Scientist: The target is a bacterial YPDG domain-containing protein, or perhaps one domain of it. Its sequence is MTYPDGSKDTVDVTVTVSEPDAPVVKDDESFAPEYEDGKGKPGEDAKVDAPKFTDKDGNSTTAPEGTKFAPGENAPEGVKVDEATGEITVPVSADAKPGDKITVPVVVTYPDGSKDTVDVTVTSQSLGSL

The starting minibinder is NLNFEDLSIEELERFIAYLRRIIRRLDRLLANGGGSAVIRMNIRLIFKFIKKLMKILRRKRREAAEAAASQ

Co-folded model of the target and the binder:
């Protein structure tokens, strides 16, 4: 693990003065998407709520207007991600056993084209009366 | 020697909180008219690092919940 360089025992960050950069702050540098993992019964579709976003301080915030959501590479067959909200629908196999996991990669694309990726897990639940 | 995957949930939570305190100090430097471009760059890098740590933390929390459910 690497700490920011600056001093021996403080959190002060050594700042090197340079020419001001163009103020290019990418959206993925201002927002962090957070999903709650989902649960579903075998043979049914599991629903995963839209993600929440936090700012760099960890406070609740709203994603920029125009943020889009899509399933990532290798998303399981049948998974749907609402492009506008990020809500996920995950088909749970009728053959799934309690504790089986379905991992859904989600790509969050911000209006400036920058991206975040999040893996969301849906866990198969028991059917109740076995 | 330390690897972020080796940190406990509590250690990761504390480290993320620590990094957020660094960001707040850097934000105060910006508000007070300090050098801006390098400070903004450091904030962005620290935040990207926090997001990496949050992914590890989320996975560890899931694994812990699963272990408890299996007991």
């Amino acid at each position: 693990m690497t700490y920011p360089d600056g001093s021996k025992d403080t959190v002060d960050v050594t700042v090197t003065v340079s020419e001001p950069d163009a103020p290019v702050v990418k959206d993925d540098e201002s927002f962090a998407p957070e999903y709650e993992d989902g649960k579903g019964k075998p043979g049914e579709d599991a629903k995963v709520d839209a993600p929440k976003f936090t700012d760099k301080d960890g406070n609740s915030t709203t994603a920029p207007e125009g943020t889009k959501f899509a399933p990532g590479e290798n998303a399981p067959e049948g998974v749907k991600v609402d492009e506008a909200t990020g809500e996920i629908t995950v088909p749970v196999s009728a053959d799934a056993k309690p504790g089986d996991k379905i991992t859904v990669p989600v790509v969050v694309t911000y209006p400036d084209g920058s991206k975040d990726t999040v893996d969301v897990t849906v866990t198969s639940q028991s059917l109740g009366s076995l | 020697n330390l690897n972020f995957e080796d940190l406990s949930i509590e250690e990761l939570e504390r480290f993320i909180a620590y990094l957020r305190r660094i960001i707040r100090r850097l934000d105060r430097l910006l508000a007070n008219g300090g050098g801006s471009a390098v400070i903004r760059m450091n904030i962005r890098l620290i935040f990207k690092f926090i997001k990496k740590l949050m992914k590890i933390l989320r996975r560890k929390r899931r694994e812990a919940a699963e272990a408890a459910a299996s007991q």

What is the site like?

Colleague: It is a largely acidic surface of strands, loops and a short helix, faced by two binder helices. All structures and binding effects here are computed, not measured.

Scientist: The first round swaps in R24Y and I43Y. Binder Arg24 rests against target Asp57, and Ile43 against target Lys56. How does binding compare with the start?

Colleague: It is predicted to be worse, with no reliable pose. The rings may fit poorly against that charged loop. The start remains the parent, the design we build on.

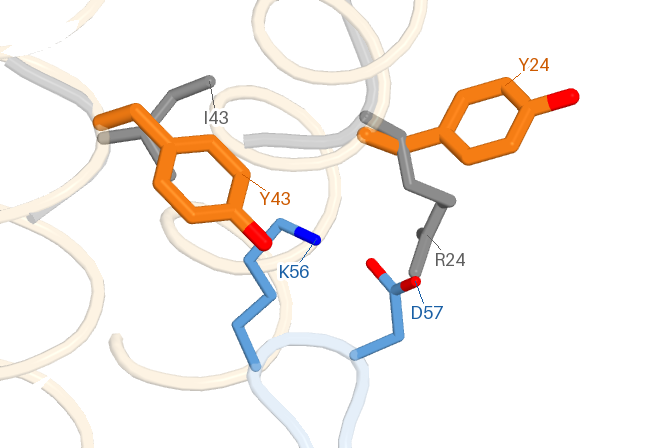
I43Y and R24Y overlaid on the parent's pose near target Lys56 and Asp57, with old side chains gray, new ones orange and target residues blue. These views use one predicted model apiece and draw its polar contacts as dashes; the description keeps to bonds found in a majority of the models.

Scientist: Next, L26V and K51E. Binder Leu26 has no steady contact. Lys51 hydrogen-bonds to the backbone of target Asp28 and Phe31, touches Ala32 and forms a salt bridge with Asp116. Does the variant attach better?

Colleague: No, far less well in the prediction, and its placement is uncertain. Glutamate probably repels Asp116 and cannot donate those hydrogen bonds.

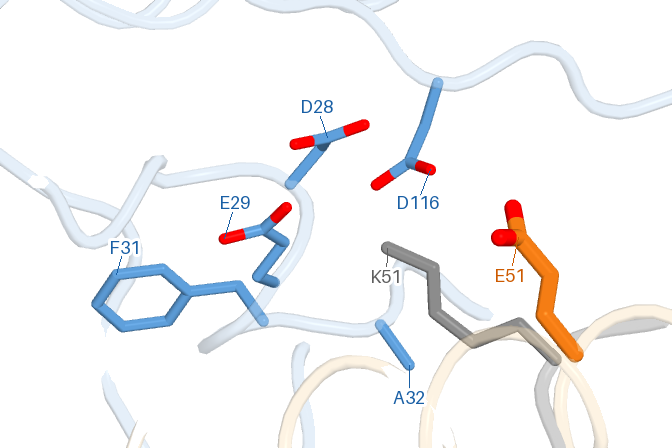
K51E overlaid on the parent's pose near target Asp28, Phe31 and Asp116.

Scientist: What is the expected effect of R20F and E66D? Binder Arg20 lies against target Asp57 and Gly58, while Glu66 pairs with target Lys101.

Colleague: They are expected to enhance binding greatly, making this the parent. Phe20 also reaches target Lys56, Asp66 keeps the salt bridge, and binder Arg24 gains a hydrogen bond to the Asp57 backbone. The ring may seat the loop better, though neither swap is tried alone.

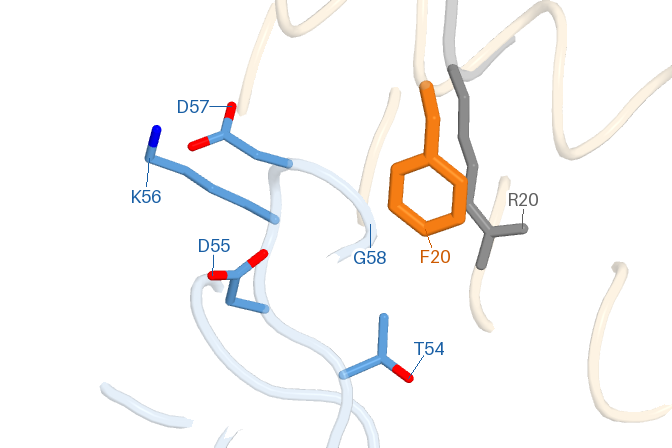
R20F beside target Lys56, Asp57 and Gly58.

Scientist: R44I and K48L replace two binder residues that form salt bridges with target Glu29. How does this compare with the parent?

Colleague: It is predicted to bind better, and both swaps stay. Both new residues touch Glu29, Ile44 adds target Pro23 and Val25, and binder Arg40 now meets Pro23. Covering that nonpolar patch seemingly outweighs the lost salt bridges.

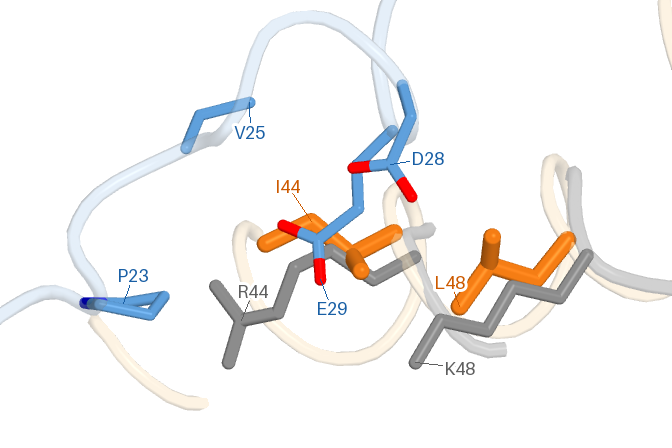
R44I and K48L near target Pro23, Val25 and Glu29.

Scientist: Now R24E and M54Q. Binder Arg24 holds the backbone of target Asp57, and Met54 lies on target Ala32 and Glu34. Is attachment better?

Colleague: No, it is modelled as far weaker. Glu24 has no lasting contact, and Gln54 only grazes its neighbours. Repulsion from Asp57 and lost nonpolar packing could both contribute.

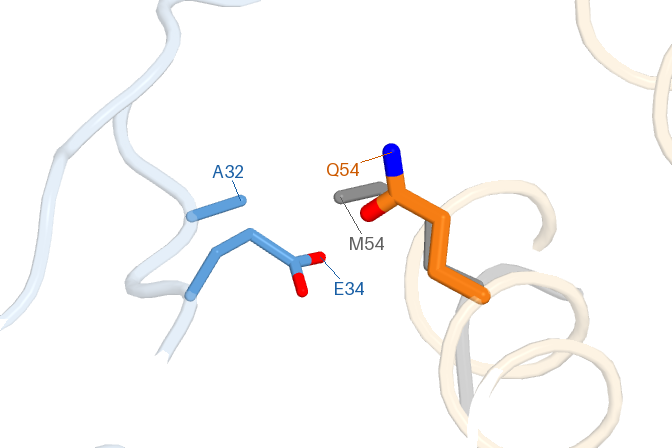
M54Q beside target Ala32 and Glu34.

Scientist: What should D27Y and K55L do? Binder Asp27 pairs with target Lys56 but sits near the like-charged Asp57. Lys55 hydrogen-bonds to the backbone of target Thr117.

Colleague: They are expected to diminish binding. Tyr27 lies against Lys56 and Asp57, but Leu55 loses contact. Binder Arg24 also stops packing against Asp57, and Ile44 against target Pro23. The ring apparently cannot repay those losses.

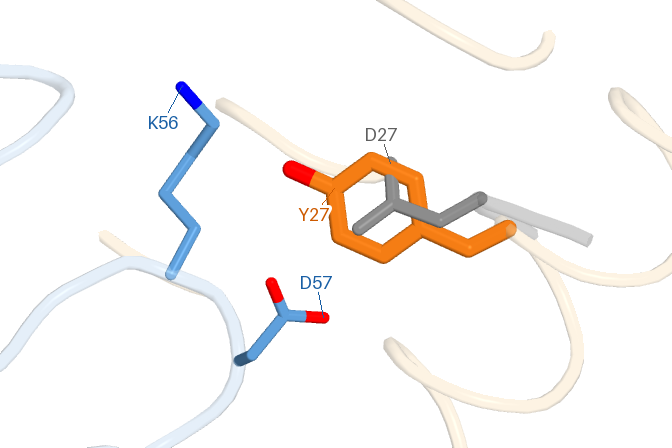
D27Y beside target Lys56 and Asp57.

Scientist: Take F47Y and D66T. Binder Phe47 nestles among target Glu29 to Ala32, Asp55 and Lys56, and Asp66 pairs with target Lys101. How does binding compare?

Colleague: It is predicted to be far worse, with no dependable pose. The added hydroxyl may not fit that niche, and threonine cannot form the salt bridge.

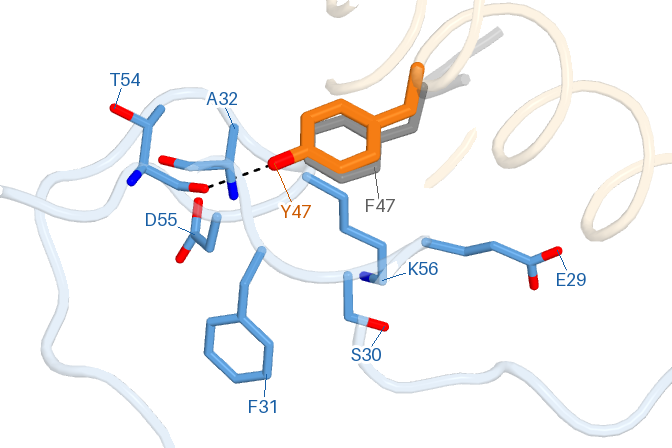
F47Y among target Glu29 to Ala32, Asp55 and Lys56.

Scientist: Then R40M and R58L. Binder Arg40 touches target Pro23. Arg58 hydrogen-bonds to the backbone of target Tyr35 and Asp119 and pairs with Asp37. Do these improve attachment?

Colleague: No, computed binding is far weaker and the pose is unresolved. Leucine can make none of those polar links, which is the likelier cause.

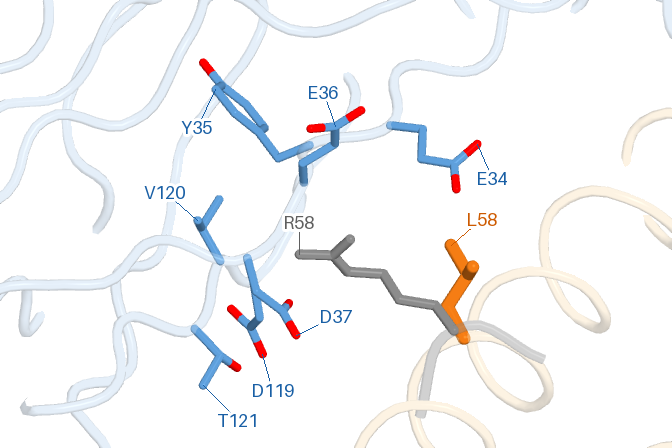
R58L near target Tyr35, Asp37 and Asp119.

Scientist: What is expected from F47Y, L48Y and M54I? Binder Phe47 occupies its niche, Leu48 touches target Glu29, and Met54 covers target Ala32 and Glu34.

Colleague: A large loss of predicted binding, without a trustworthy pose. Tyr47 is again a suspect, but the three swaps cannot be separated.

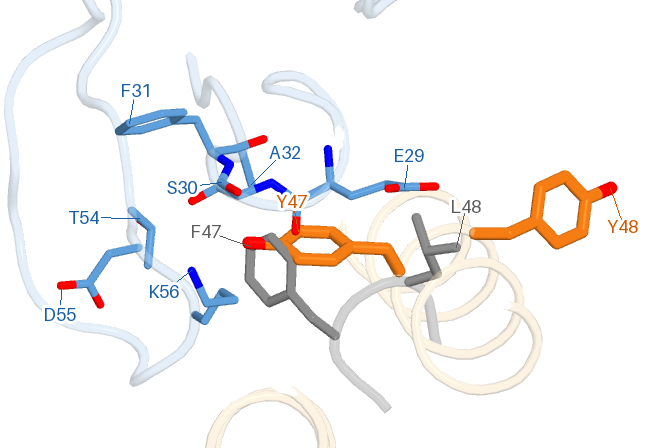
F47Y and L48Y near target Glu29 to Ala32 and Lys56.

Scientist: This round has D27E, R40S and N42A. Binder Asp27 pairs with target Lys56, Arg40 touches target Pro23, and Asn42 has no steady partner. How does it compare?

Colleague: It is predicted to bind better and becomes the parent. Glu27 loses the salt bridge and stays near target Asp57, Ser40 still touches Pro23, and Ala42 has no steady partner either. The contacts do not explain the gain.

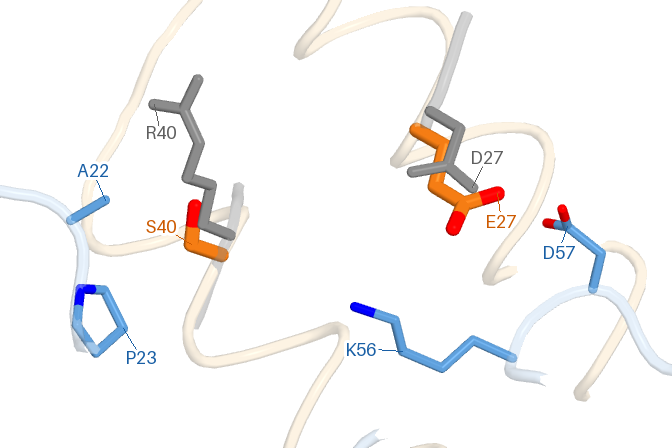
D27E and R40S near target Pro23, Lys56 and Asp57.

Scientist: Consider I44K and M54F. Binder Ile44 covers target Pro23, Val25 and Glu29, and Met54 covers target Ala32 and Glu34. Does this attach better?

Colleague: No, less well in the model. Lys44 pairs with Glu29 but leaves Pro23 and Val25, while Phe54 adds target Thr54. Binder Ala37 and Met41 lose target Pro20 and Pro23, and binder Arg58 switches from target Asp37 to Glu34. Uncovering the nonpolar patch is a plausible cost.

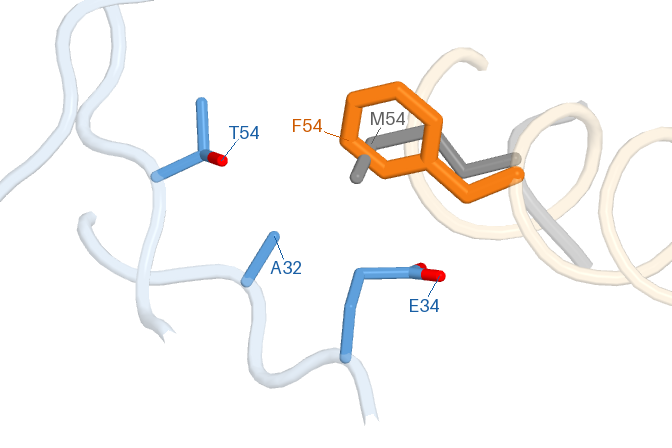
M54F beside target Ala32, Glu34 and Thr54.

Scientist: What effect should L48F and K51A have? Binder Leu48 touches target Glu29, and Lys51 links the target's backbone and Asp116.

Colleague: They are expected to diminish binding sharply, and no clear pose emerges. Alanine lacks the reach and charge for those links, and Phe48 may add crowding.

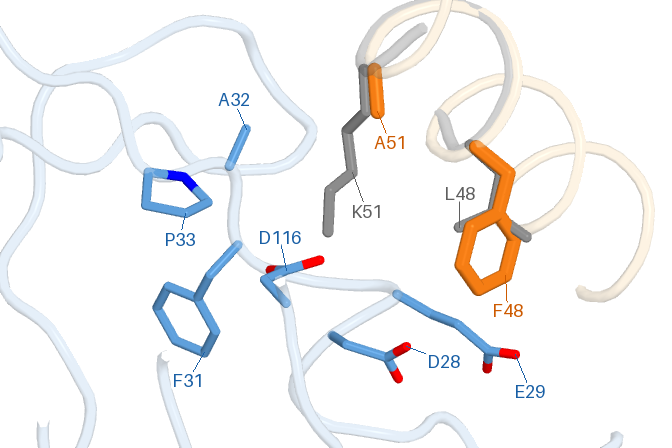
K51A and L48F overlaid on the parent's pose near target Asp28, Glu29 and Asp116.

Scientist: With F47S and R58H, we change the binder's ring near target Phe31 and its arginine at target Tyr35, Asp37 and Asp119. How does binding compare?

Colleague: It is predicted to be far worse, with the placement in doubt. Serine probably leaves the niche empty, and histidine is shorter than arginine and mostly neutral.

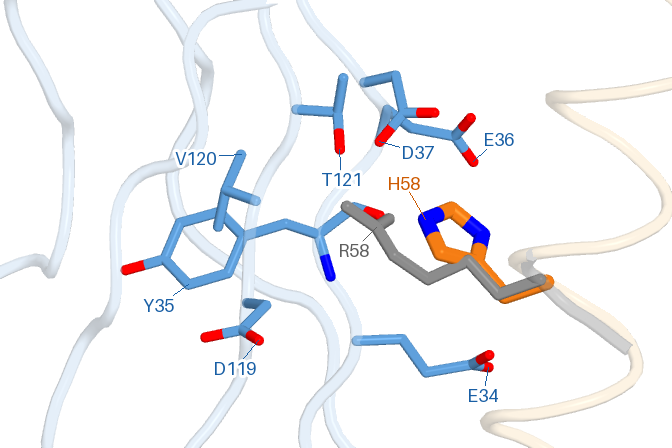
R58H overlaid on the parent's pose near target Tyr35, Asp37 and Asp119.

Scientist: Next are I44L and K51F. Binder Ile44 sits on target Pro23, Val25 and Glu29, and Lys51 bonds to target Asp28, Phe31 and Asp116. Is attachment better?

Colleague: No, it is computed to be far poorer, with no settled pose. Leucine is a mild change, so suspicion falls on a nonpolar ring replacing the lysine's amine.

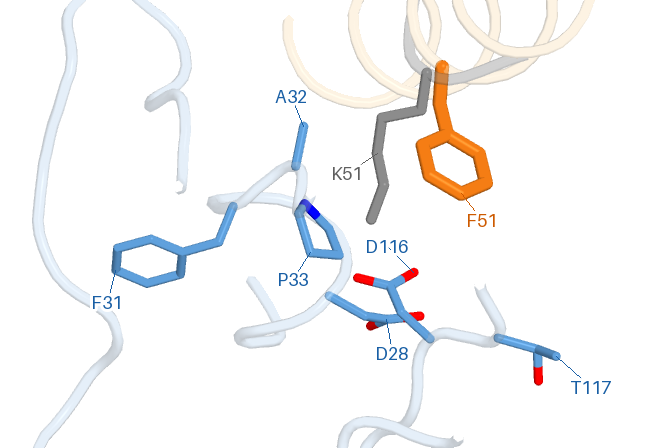
K51F overlaid on the parent's pose near target Asp28, Phe31 and Asp116.

Scientist: What do you expect from E27H and R58E? Binder Glu27 sits near target Asp57, and Arg58 bonds to target Tyr35, Asp37 and Asp119.

Colleague: Binding is expected to fall steeply. His27 gains a hydrogen bond to Asp57, but Glu58 loses the arginine's bonds and faces target Glu34 and Asp37. That loss and repulsion probably dominate.

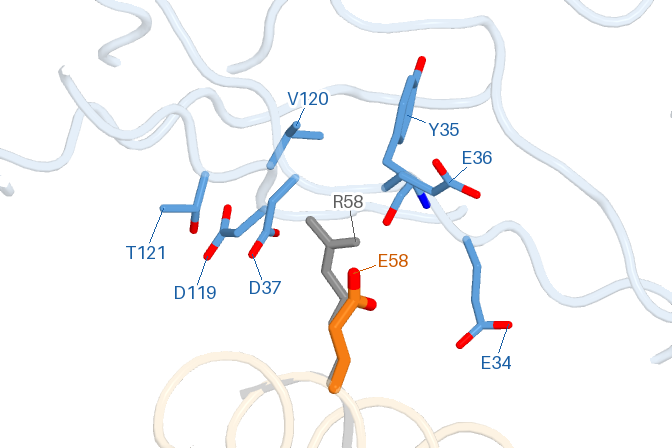
R58E near target Glu34, Tyr35, Asp37 and Asp119.

Scientist: And R24G with F47Y? Binder Arg24 holds target Asp57, and Phe47 sits between target Phe31 and Lys56. How does this compare?

Colleague: Predicted binding is far worse, and the pose is uncertain. Glycine removes the contact and may loosen the helix, while the tyrosine hydroxyl may again be unwelcome.

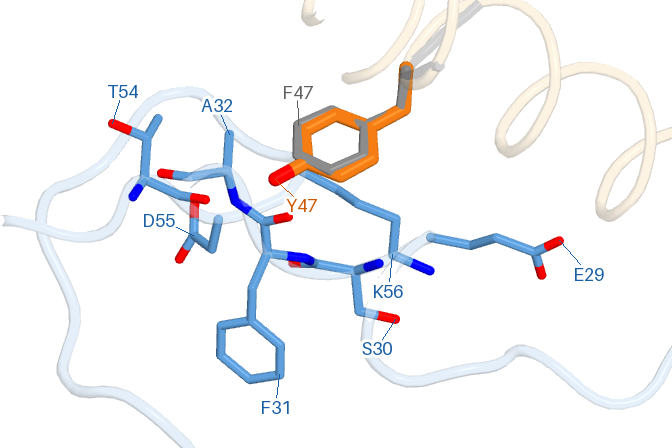
F47Y overlaid on the parent's pose near target Phe31, Asp55 and Lys56.

Scientist: Now L48I and K51R. Binder Leu48 lies on target Glu29, and Lys51 engages target Asp28, Phe31 and Asp116. Does it attach better?

Colleague: No, far less well by prediction, with no convincing pose. Arginine keeps the charge, so its broader tip may not fit, though the branched Ile48 could also matter.

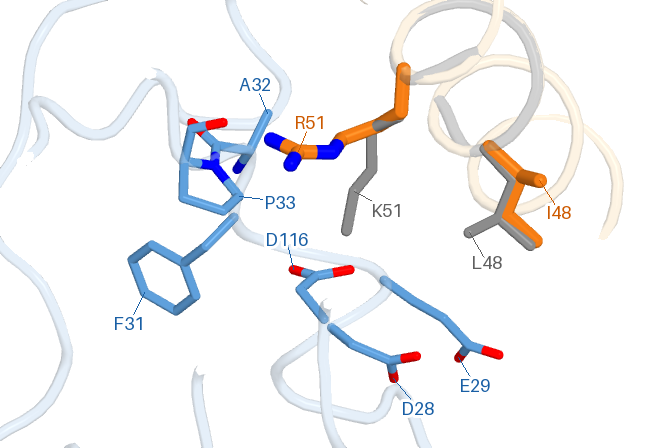
K51R and L48I overlaid on the parent's pose near target Glu29, Phe31 and Asp116.

Scientist: Which design comes out best overall?

Colleague: The one carrying R20F, D27E, R40S, N42A, R44I, K48L and E66D. It is predicted to bind far better than the start, with a confidently modelled interface. Its sequence is NLNFEDLSIEELERFIAYLFRIIRRLERLLANGGGSAVISMAIILIFLFIKKLMKILRRKRREAADAAASQ

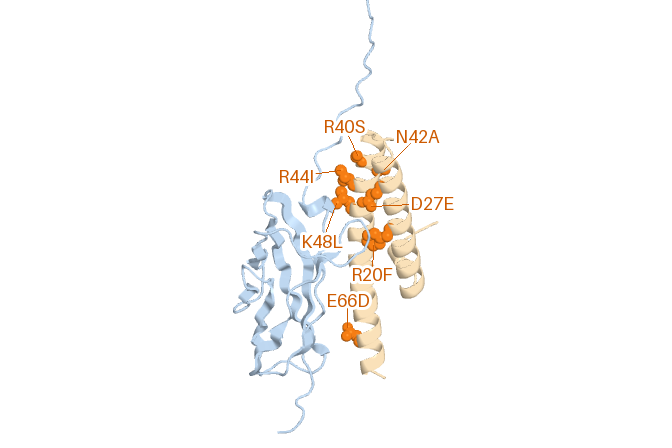
The final complex, with the target pale blue, the binder pale orange and side chains that differ from the start as orange spheres.

Scientist: So what does this target want from a binder?

Colleague: The predictions favor keeping three binder anchors: Phe47 in the niche between target Phe31 and Lys56, Lys51 at the target's backbone and Asp116, and Arg58 at target Tyr35, Asp37 and Asp119. Every variant altering one is predicted to bind far worse, although each also carries other swaps.

Around them, the predictions favor nonpolar packing: binder Phe20 on the target's Lys56 to Gly58 loop, Ile44 and Leu48 over the target's Pro23, Val25 and Glu29 patch, and Met54 on target Ala32 and Glu34. They also support keeping binder Arg24 and Lys55 for backbone hydrogen bonds, and an acid at binder position 66 for target Lys101.

They argue against acids at binder positions 24, 51 and 58, against even conservative swaps at the anchors, and against trading nonpolar coverage at position 44 for a salt bridge.